The target is an ester cyclase from Aequorivita, and the chain shown here may be only one domain of it. The binder is a nanobody, which meets its target mainly through three loops, CDR1, CDR2 and CDR3. Both chains are numbered sequentially from their first residue.

Target sequence: MVDLNISYLERKIIMSKERNIQAQETFGDAVNSGNLENIRGVVSENVKDHDPAEIQGKGAQGFIDFFSMMRKAFPDFKVDVKHMVTDEENVSFAYTASGTHKGNFMGISPTGKSFQVRGMQISRFEDGKLIERWGSTDELGILKQLGFDPTS

Starting nanobody: QVQLQESGGGSVQAGGSLKLSCAASGRNFNAIIMGWFRQAPGQDREFVATIALDGYTRYADSVKGRFTISRDNAKNTGYLQMNSLKPEDTAVYYCAASHLMGRLDRGVGVYWGQGTQVTVSS

Backbone model:
């Protein structure tokens, strides 16, 4: 009796984790492929981003517009997940973000240089849709690798 | 270290205009985002406007159409042109700047000025 109830709960947790992982992978695939409209399918209309970029608007459109800007500046922009930890509602991951500076980046003319930096994110999901995120990318590292050190 | 110095505050009658300036001093400071916040007595500091290095701007709803943020990157200086001022615009205005792309109201990686008083009388 107890073992059956534990097994059922464990299976429910596994299915929830798998659904949320798939949603996060859909988001990442959209970013990496440039098919950014696919982001809408995995983001709640009431999503809360705790760490938005200054130019980032609200909701799914905010993410779409931000990554559109990033891909214009860095046409090969890529987020490569290196490690992932999950529970029933959260997907947390370490990633590498990379790109080659071939377009205007927030007023910085193309340098032709490349960057590769660490990032971390916690994504909280409800019913396979992103409802909340925290994230930090090594932005100073990007600037330094492109030849700009705002701290010198 | 980086220092931000506001200027251009003062007293005006409702409907008047003021232009605030924020000069960054120190070594080679290259702000990605510059902005203005304000705080009235007894209130939380509130977002007013930001401008990115590439010219992208964002405004609080309460100031859209009346305030214009700009920057002169060669002078490392930001500006806030405030038109059609109302008594509710009375506050200490703080300049803020960051090397990062994140929003200034997060507080992470943000340099702040000491503030300049703006008083709008009826």
């Amino acid at each position: 009796m107890v073992d059956l109830n534990i097994s059922y709960l464990e299976r429910k947790i596994i299915m929830s984790k798998e659904r949320n992982i798939q949603a996060q992978e859909t988001f990442g695939d959209a970013v990496n492929s440039g098919n950014l409209e696919n982001i809408r399918g995995v983001v709640s209309e009431n999503v809360k981003d705790h760490d938005p970029a200054e130019i980032q608007g609200k909701g799914a459109q905010g993410f779409i517009d931000f990554f559109s800007m990033m891909r214009k500046a860095f046409p090969d922009f890529k987020v490569d997940v290196k490690h992932m930890v999950t529970d029933e509602e959260n997907v947390s991951f370490a990633y590498t973000a990379s790109g080659t500076h071939k377009g205007n980046f927030m007023g910085i003319s193309p340098t032709g240089k490349s960057f590769q930096v660490r990032g971390m994110q916690i994504s909280r999901f409800e019913d396979g849709k992103l409802i909340e995120r925290w994230g930090s990318t090594d932005e100073l590292g990007i600037l330094k690798q492109l030849g700009f050190d705002p701290t010198s | 270290q980086v220092q931000l110095q506001e200027s251009g505050g003062g007293s005006v009658q409702a409907g008047g205009s003021l232009k605030l300036s924020c000069a960054a001093s120190g070594r080679n400071f290259n702000a990605i985002i510059m902005g203005w916040f304000r705080q009235a007595p007894g209130q939380d500091r509130e977002f007013v406007a930001t401008i990115a290095l590439d010219g992208y701007t964002r405004y609080a709803d309460s100031v859209k159409g009346r305030f214009t943020i700009s920057r002169d990157n060669a002078k490392n200086t930001g500006y806030l042109q405030m038109n059609s001022l109302k008594p509710e615009d009375t506050a200490v205005y703080y300049c803020a700047a960051s090397h990062l792309m994140g929003r200034l109201d997060r507080g992470v990686g943000v340099y702040w000025g000491q503030g300049t008083q703006v008083t709008v009388s009826s």

The site on the target is built mostly from loops: one running from Asp49 to Gly57, one from Phe105 to Ile108, and the stretch from Asp149 to Ser152. Helix residues Phe66, Met69, Met70, Glu139, Leu140 and Leu143 line it, with strand residue Ser136 close by. It mixes acidic groups (Asp49, Asp51, Glu54, Glu139) with greasy ones, Met106 above all. In the starting model, Met101 of the binder's CDR3 sits among Phe66, Phe105, Met106 and Glu139, while binder arginines 58 and 106 pair with target Glu54 and Asp51.

The structures are computed, and every effect on binding below is a model's reasonable guess, not a measurement.

## Trial 1: arginine 58 to lysine

Arg58 lies in CDR2 and forms a salt bridge with target Glu54. The mutation keeps the positive charge but changes the group that carries it.

Computationally, the binder carrying lysine 58 binds unfavorably compared with the best design so far, so arginine stays. The model gives no reliable placement for the variant. A likely reason is that arginine's broader charged group can share more hydrogen bonds with a carboxylate than lysine's amine can.

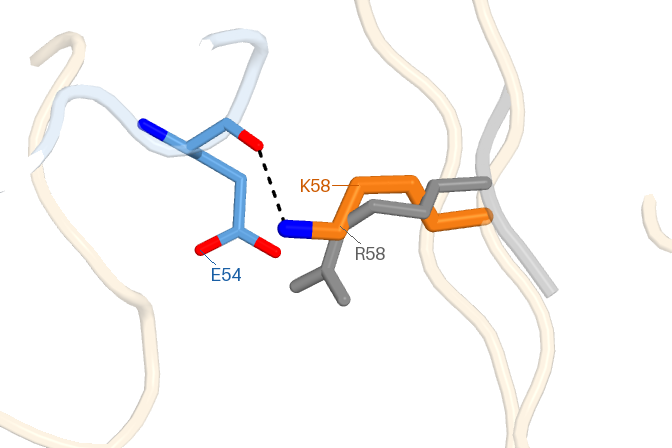
Arginine 58 to lysine beside target Glu54, with the old side chain in gray, the new one in orange and the target's residues in blue. Dashes in these pictures mark polar contacts in a single prediction; the text goes by what most predictions agree on, which may be fewer bonds.

## Trial 2: aspartate 54 to tyrosine, leucine 100 to glutamine, leucine 104 to arginine, arginine 106 to tyrosine

Asp54, in CDR2, pairs backbone to backbone with target Met106 and also lies against it. The other three are in CDR3: Leu100 rests on target Glu139, Leu104 only grazes Glu54, and Arg106 forms a salt bridge with Asp51.

Against the target, the four-mutation form is predicted to perform far worse than the best design so far, and it is dropped. Its contacts cannot be read with confidence. Losing the charge pair with Asp51 and the greasy side chain at 100 may both matter, but the trial cannot separate the four.

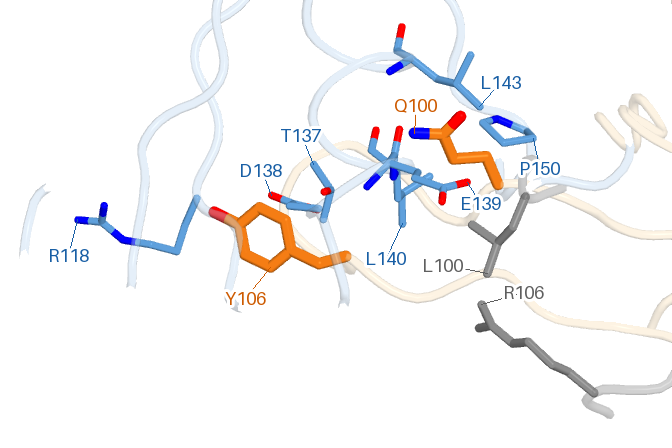
Arginine 106 to tyrosine and leucine 100 to glutamine, laid onto the earlier design's pose near target Glu139, Leu140, Leu143 and Pro150.

## Trial 3: asparagine 28 to aspartate, asparagine 30 to serine, leucine 53 to alanine, aspartate 54 to threonine

In CDR1, Asn28 makes slight contact with target Pro150 and Ser152, and Asn30 has no lasting contact. In CDR2, Leu53 covers target Met106 and Ile108, next to Asp54 with its backbone pairing to Met106.

It seems that this variant binds the target less strongly than the best design so far, as far as the model can predict, and the starting sequence is kept. The new contacts are uncertain. Alanine offers much less greasy surface than leucine, which may contribute, though no single mutation can be blamed.

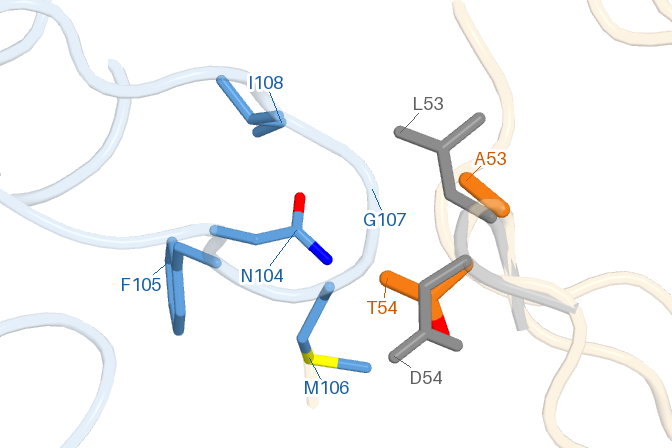
Aspartate 54 to threonine and leucine 53 to alanine, laid onto the earlier design's pose near target Phe105, Met106, Gly107 and Ile108.

## Trial 4: arginine 58 to serine

This returns to the CDR2 arginine that pairs with target Glu54, now replacing it with a short, uncharged side chain.

Computationally, the binder carrying serine 58 binds far less favorably than the best design so far, and arginine 58 remains. No dependable contacts are available for the serine. It cannot form a salt bridge, so the larger predicted loss than with lysine suggests that charge matters here as well as arginine's particular shape.

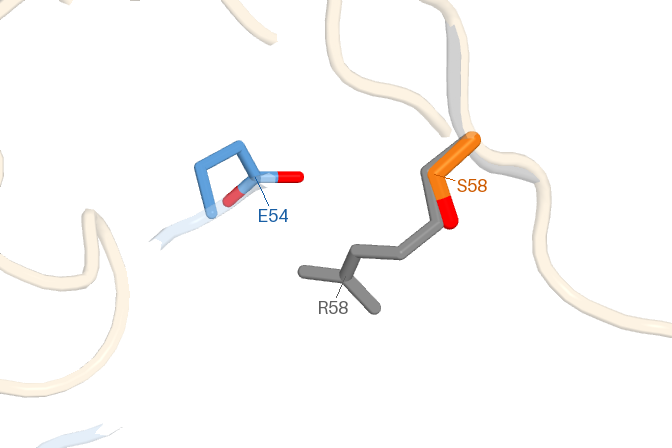
Arginine 58 to serine, laid onto the earlier design's pose beside target Glu54.

## Trial 5: isoleucine 33 to proline

Ile33 is in CDR1, where its side chain lies against target Glu54.

Against the target, the proline 33 form is predicted to perform worse than the best design so far, so isoleucine is retained. The model does not settle on a clear position for the variant. Proline's ring restricts the backbone, and may disturb the shape of CDR1.

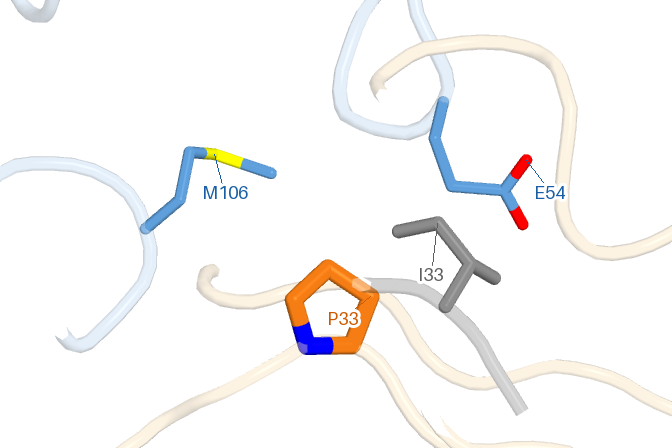
Isoleucine 33 to proline, with target Glu54 and Met106.

## Trial 6: phenylalanine 29 to serine

Phe29, also in CDR1, just brushes target Pro150. The mutation replaces a large aromatic ring with a small polar side chain.

It seems that the serine 29 variant binds the target more strongly than the best design so far, by the model's prediction, and it becomes the new best. Ser29 has no lasting contact with the target, so the contacts do not explain the gain. They show only that little was there to lose.

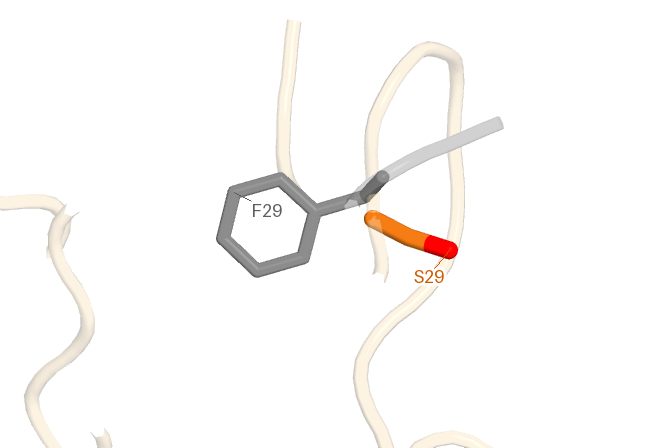
Phenylalanine 29 to serine, with the old binder laid onto the new pose and no target residue close enough to be drawn.

## Trial 7: isoleucine 32 to leucine

Ile32 in CDR1 lies against target Met106. Leucine is equally greasy and the same size, but branches at a different point.

Computationally, the binder carrying leucine 32 binds favorably compared with the best design so far, and the mutation is carried forward alongside serine 29. Leu32 touches the same methionine. A slightly better fit of the leucine is possible, but the contact list does not show one.

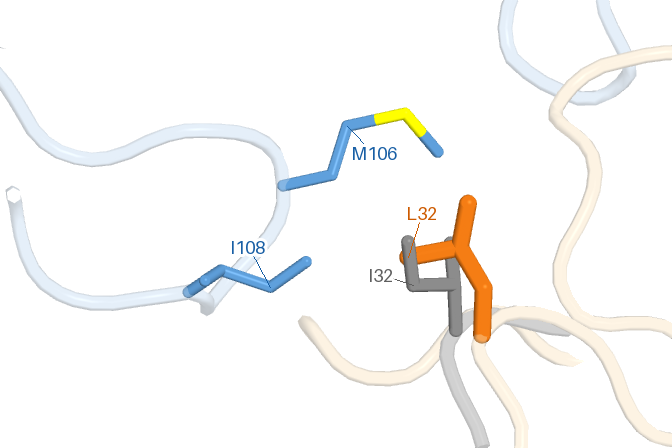
Isoleucine 32 to leucine, with target Met106 and Ile108.

## Trial 8: leucine 32 to methionine, threonine 50 to arginine, leucine 53 to tyrosine, glycine 102 to serine

Leu32 covers target Met106. In CDR2, Thr50 hydrogen-bonds with target Glu54 and lies against it, while Leu53 now rests on Gly107. Gly102 in CDR3 lightly touches Pro52, Ala53, Glu54 and Glu139.

Against the target, this form is predicted to perform far worse than the best design so far, which stands unchanged. The variant's contacts are not resolved. Three of the replacements are bulkier or longer than what they replace at close contacts, so crowding is plausible, but the cause cannot be assigned to one of them.

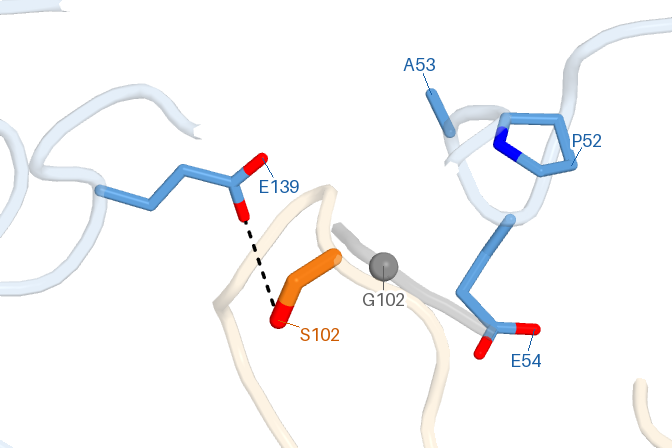
Glycine 102 to serine, with target Pro52, Ala53, Glu54 and Glu139.

## Trial 9: glycine 102 to arginine

Gly102 has only those light touches on the target, with Glu54 and Glu139 among its neighbors. The mutation adds a long, positively charged side chain.

It seems that the arginine 102 variant binds the target about as strongly as the best design so far, in the model's estimate, and it is not adopted. Arg102 gains a salt bridge with target Glu139, and its backbone hydrogen-bonds to the same residue. The cost of ordering a long side chain may offset the new charge pair.

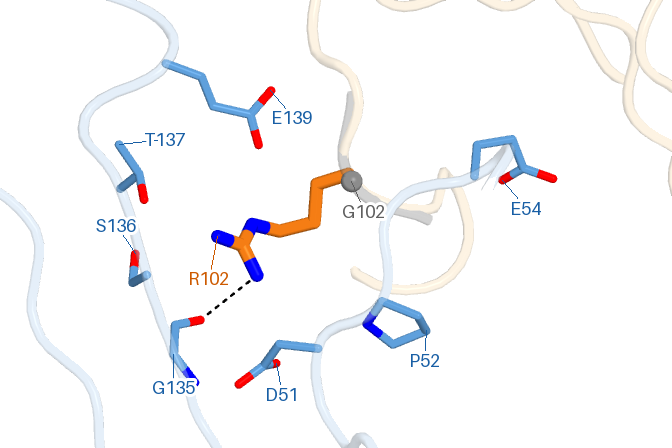
Glycine 102 to arginine, with target Glu54, Ser136 and Glu139 among the residues drawn.

## Trial 10: alanine 52 to valine, histidine 99 to phenylalanine, glycine 102 to arginine, glycine 109 to aspartate

Ala52 in CDR2 has faint contact with target Ile55 and Met106. In CDR3, His99 lies against Pro150, Gly102 keeps its light touches, and Gly109 has no steady contact.

Computationally, the binder carrying these four mutations binds far more favorably than the best design so far, and all four are carried forward. Val52 now covers target Glu54 and Met106, Phe99 stays on Pro150, and Arg102 hydrogen-bonds with Ser136. Asp109 remains without steady contact. Elsewhere, Arg103 pairs backbone to backbone with Pro52, and Arg106 rests on the same proline. The added greasy surface at 52 and 99 may help, but the gain belongs to the set.

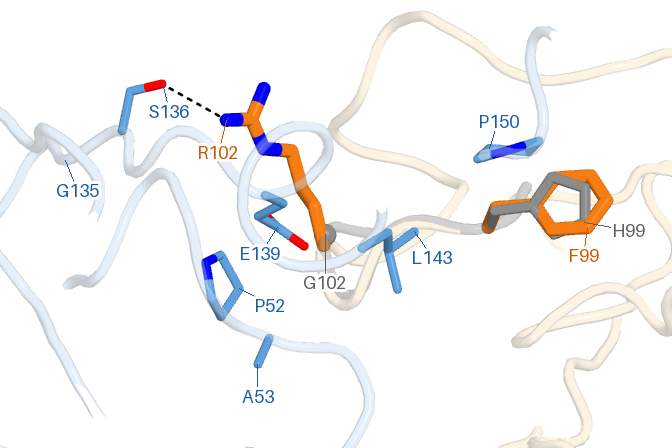
Glycine 102 to arginine and histidine 99 to phenylalanine, with target Ser136, Glu139, Leu143 and Pro150 among the residues drawn.

## Trial 11: aspartate 54 to threonine, arginine 102 to asparagine, leucine 104 to arginine, arginine 106 to tyrosine

Asp54 still pairs with the backbone of target Met106, Arg102 hydrogen-bonds with Ser136, and Leu104 barely meets Glu54. The side chain of Arg106 now hydrogen-bonds to the backbone of Asp49 and His50 while lying on Pro52.

Against the target, this form is predicted to perform far worse than the best design so far, and none of the four is kept. No trustworthy contacts replace the old ones. Asparagine's shorter reach at 102 may weaken the link to Ser136, but the mutations cannot be told apart.

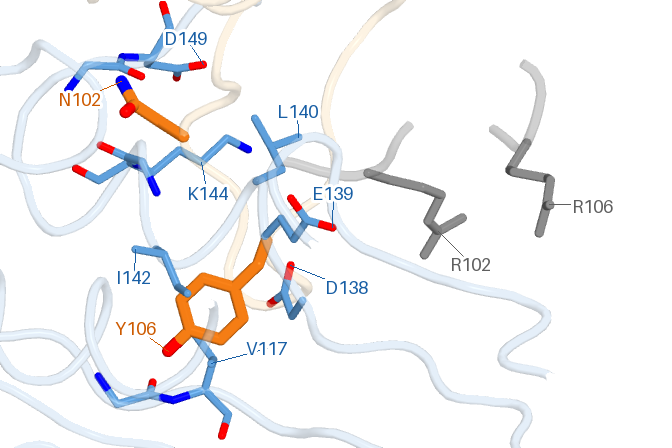
Arginine 106 to tyrosine and arginine 102 to asparagine, laid onto the earlier design's pose with target Glu139, Leu143 and Asp149 among the residues drawn.

## Trial 12: leucine 53 to arginine, phenylalanine 99 to histidine, leucine 100 to glycine, arginine 106 to tyrosine

Leu53 rests on target Gly107, Phe99 on Pro150, and Leu100 on Glu139. Arg106 holds the backbone of Asp49 and His50 and covers Pro52.

It seems that this variant binds the target less strongly than the best design so far, again as a prediction, and it is set aside. Arg53 reaches Gly107 and Phe148, His99 keeps Pro150, and Tyr106 covers His50 and Pro52. Gly100 scarcely meets Glu139, and Asp54 loses its backbone pairing with Met106. Arg102 gains a salt bridge with Asp51, but evidently not enough to compensate. Glycine's missing side chain is one plausible weakness among several.

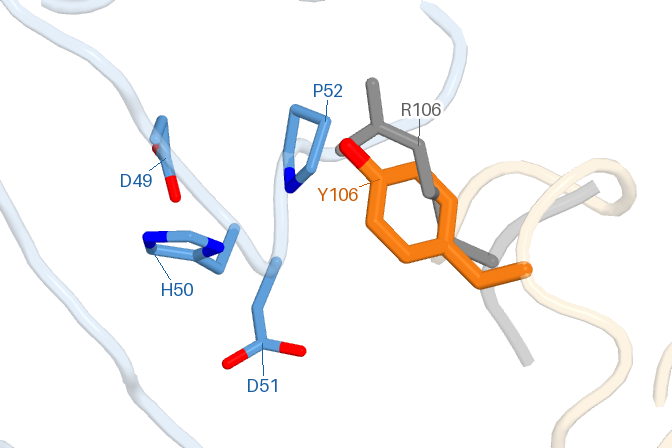
Arginine 106 to tyrosine, with target Asp49, His50, Asp51 and Pro52.

## Trial 13: leucine 100 to isoleucine

Leu100 in CDR3 lies against target Glu139. Isoleucine has the same size and greasiness, but branches closer to the backbone.

Computationally, the binder carrying isoleucine 100 binds far less favorably than the best design so far, so leucine stays. The variant's pose is too uncertain to interpret. The position may be sensitive to side-chain shape, though the contacts alone do not explain so large a drop.

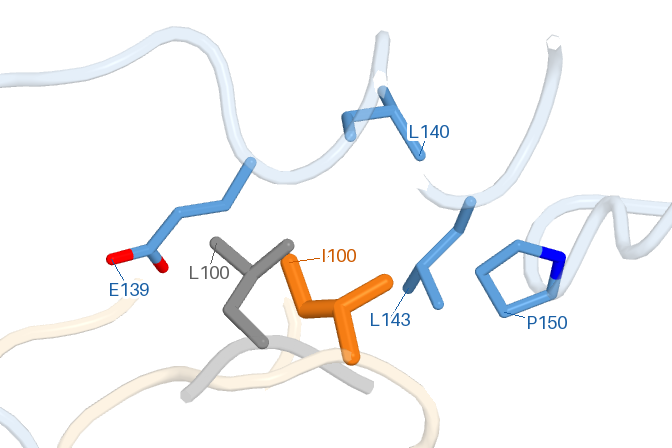
Leucine 100 to isoleucine, with target Glu139, Leu140, Leu143 and Pro150.

## Trial 14: arginine 27 to leucine, isoleucine 33 to histidine, leucine 53 to histidine, aspartate 54 to tyrosine

Arg27 in CDR1 hydrogen-bonds through its side chain to the backbone of target Asp149 and Ser152, and lies on Pro150. Ile33 covers Glu54, Leu53 rests on Gly107, and Asp54 pairs with Met106.

Against the target, this form is predicted to perform far worse than the best design so far, which is left as it was. Leu27 retains only a trace of contact with Pro150, and His53 hardly reaches Gly107. His33 still covers Glu54 and Tyr54 still covers Met106, but the backbone pairing at 54 is gone, as are Thr50's contacts with Glu54. Leucine cannot replace arginine's hydrogen bonds at 27, which is probably part of the loss.

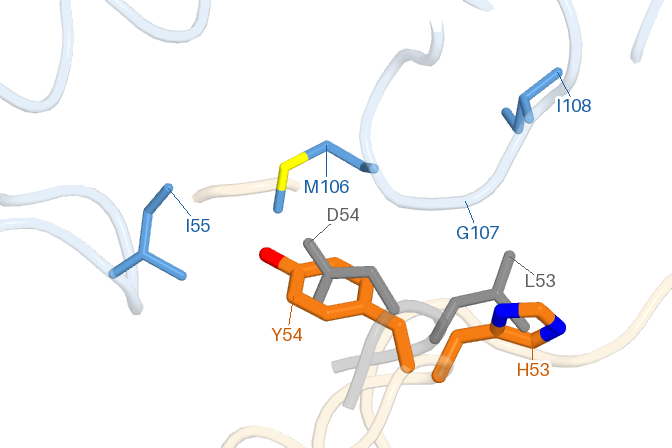
Aspartate 54 to tyrosine and leucine 53 to histidine, with target Ile55, Met106, Gly107 and Ile108.

## Trial 15: arginine 27 to methionine, leucine 53 to glutamate, arginine 103 to glutamate, arginine 106 to lysine

Arg27 and Leu53 have the contacts just described. Arg103 pairs backbone to backbone with target Pro52, and its side chain hydrogen-bonds to the backbone of Ala53 and Gln56 and lies along Pro52 and Glu54. Arg106 holds the backbone of Asp49 and His50.

It seems that this variant binds the target far less strongly than the best design so far, in the model's prediction, and it is discarded. Its contacts remain unclear. Glutamate at 103 would put negative charge near target Glu54, a likely source of repulsion, though the other mutations may share the blame.

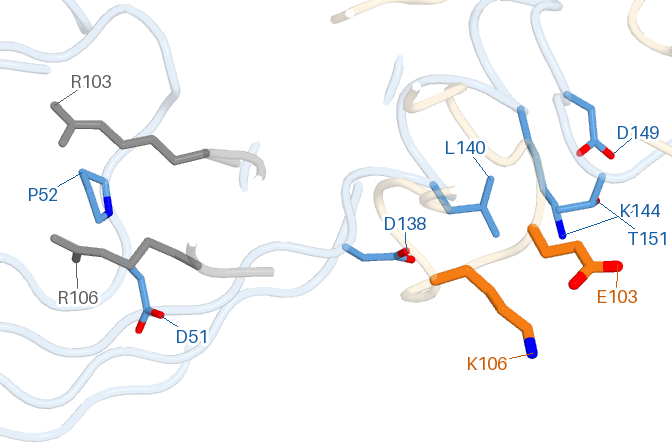
Arginine 103 to glutamate and arginine 106 to lysine, laid onto the earlier design's pose with target Asp51, Pro52 and Asp149 among the residues drawn.

## Trial 16: arginine 106 to tyrosine

Here the CDR3 mutation is made alone. Arg106 hydrogen-bonds to the backbone of target Asp49 and His50 and lies on Pro52.

Computationally, the binder carrying tyrosine 106 binds comparably to the best design so far, and arginine is kept. Tyr106 rests on His50 and Pro52. Its aromatic surface may make up for the lost hydrogen bonds, which makes this mutation an unlikely main cause of the losses in trials 11 and 12.

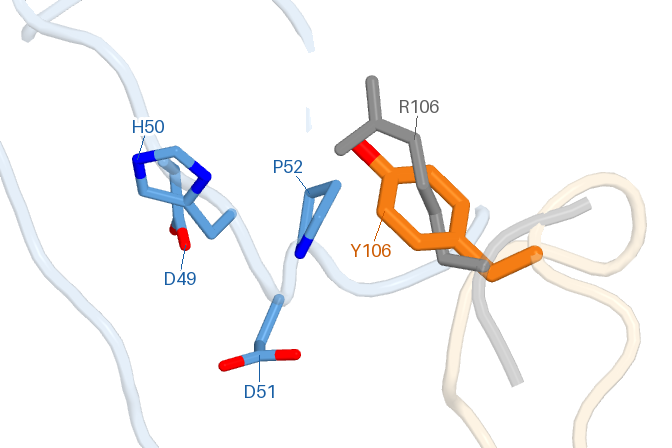
Arginine 106 to tyrosine, with target Asp49, His50, Asp51 and Pro52.

## The best design and what the target wants

The overall best is the design from trial 10, which also carries serine 29 and leucine 32. It is predicted to bind far better than the starting nanobody.

Final sequence: QVQLQESGGGSVQAGGSLKLSCAASGRNSNALIMGWFRQAPGQDREFVATIVLDGYTRYADSVKGRFTISRDNAKNTGYLQMNSLKPEDTAVYYCAASFLMRRLDRGVDVYWGQGTQVTVSS

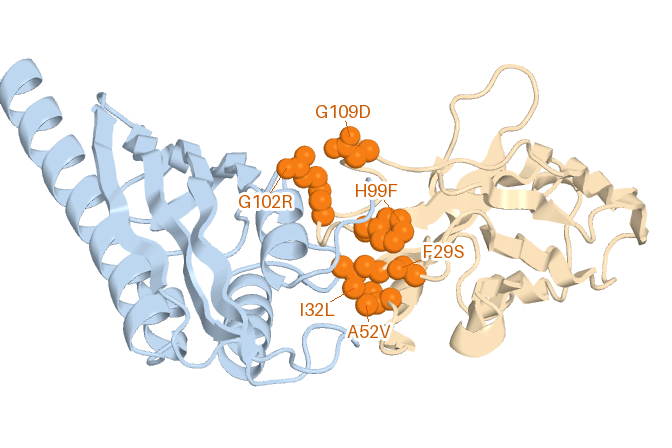
The whole final complex, with the target in pale blue, the binder in pale orange and the side chains that differ from the start as orange spheres.

The clearest lesson is at binder position 58, where the predictions favor arginine opposite target Glu54: lysine is worse and serine far worse. Position 100 favors leucine, since even isoleucine costs a great deal. At 32, leucine against Met106 is preferred to isoleucine. Position 33 is best left as isoleucine, and proline should be avoided there. Serine at 29 helps for reasons the contacts do not reveal.

Other lessons rest on grouped mutations and are less certain. Valine at 52, phenylalanine at 99, arginine at 102 and aspartate at 109 are favored as a set; arginine 102 alone makes little difference in the earlier design. Every group that replaces Leu53 or Asp54 does worse, so a greasy side chain at 53 and aspartate at 54, with its backbone pairing to Met106, look worth keeping. The same caution supports arginine at 27 and 103, and argues against negative charge near Glu54. Position 106 is more forgiving, as arginine and tyrosine are predicted to serve about equally well.

Overall, the predictions favor a binder that answers Glu54 with arginine, covers Met106 with greasy side chains, and keeps Leu100 against Glu139.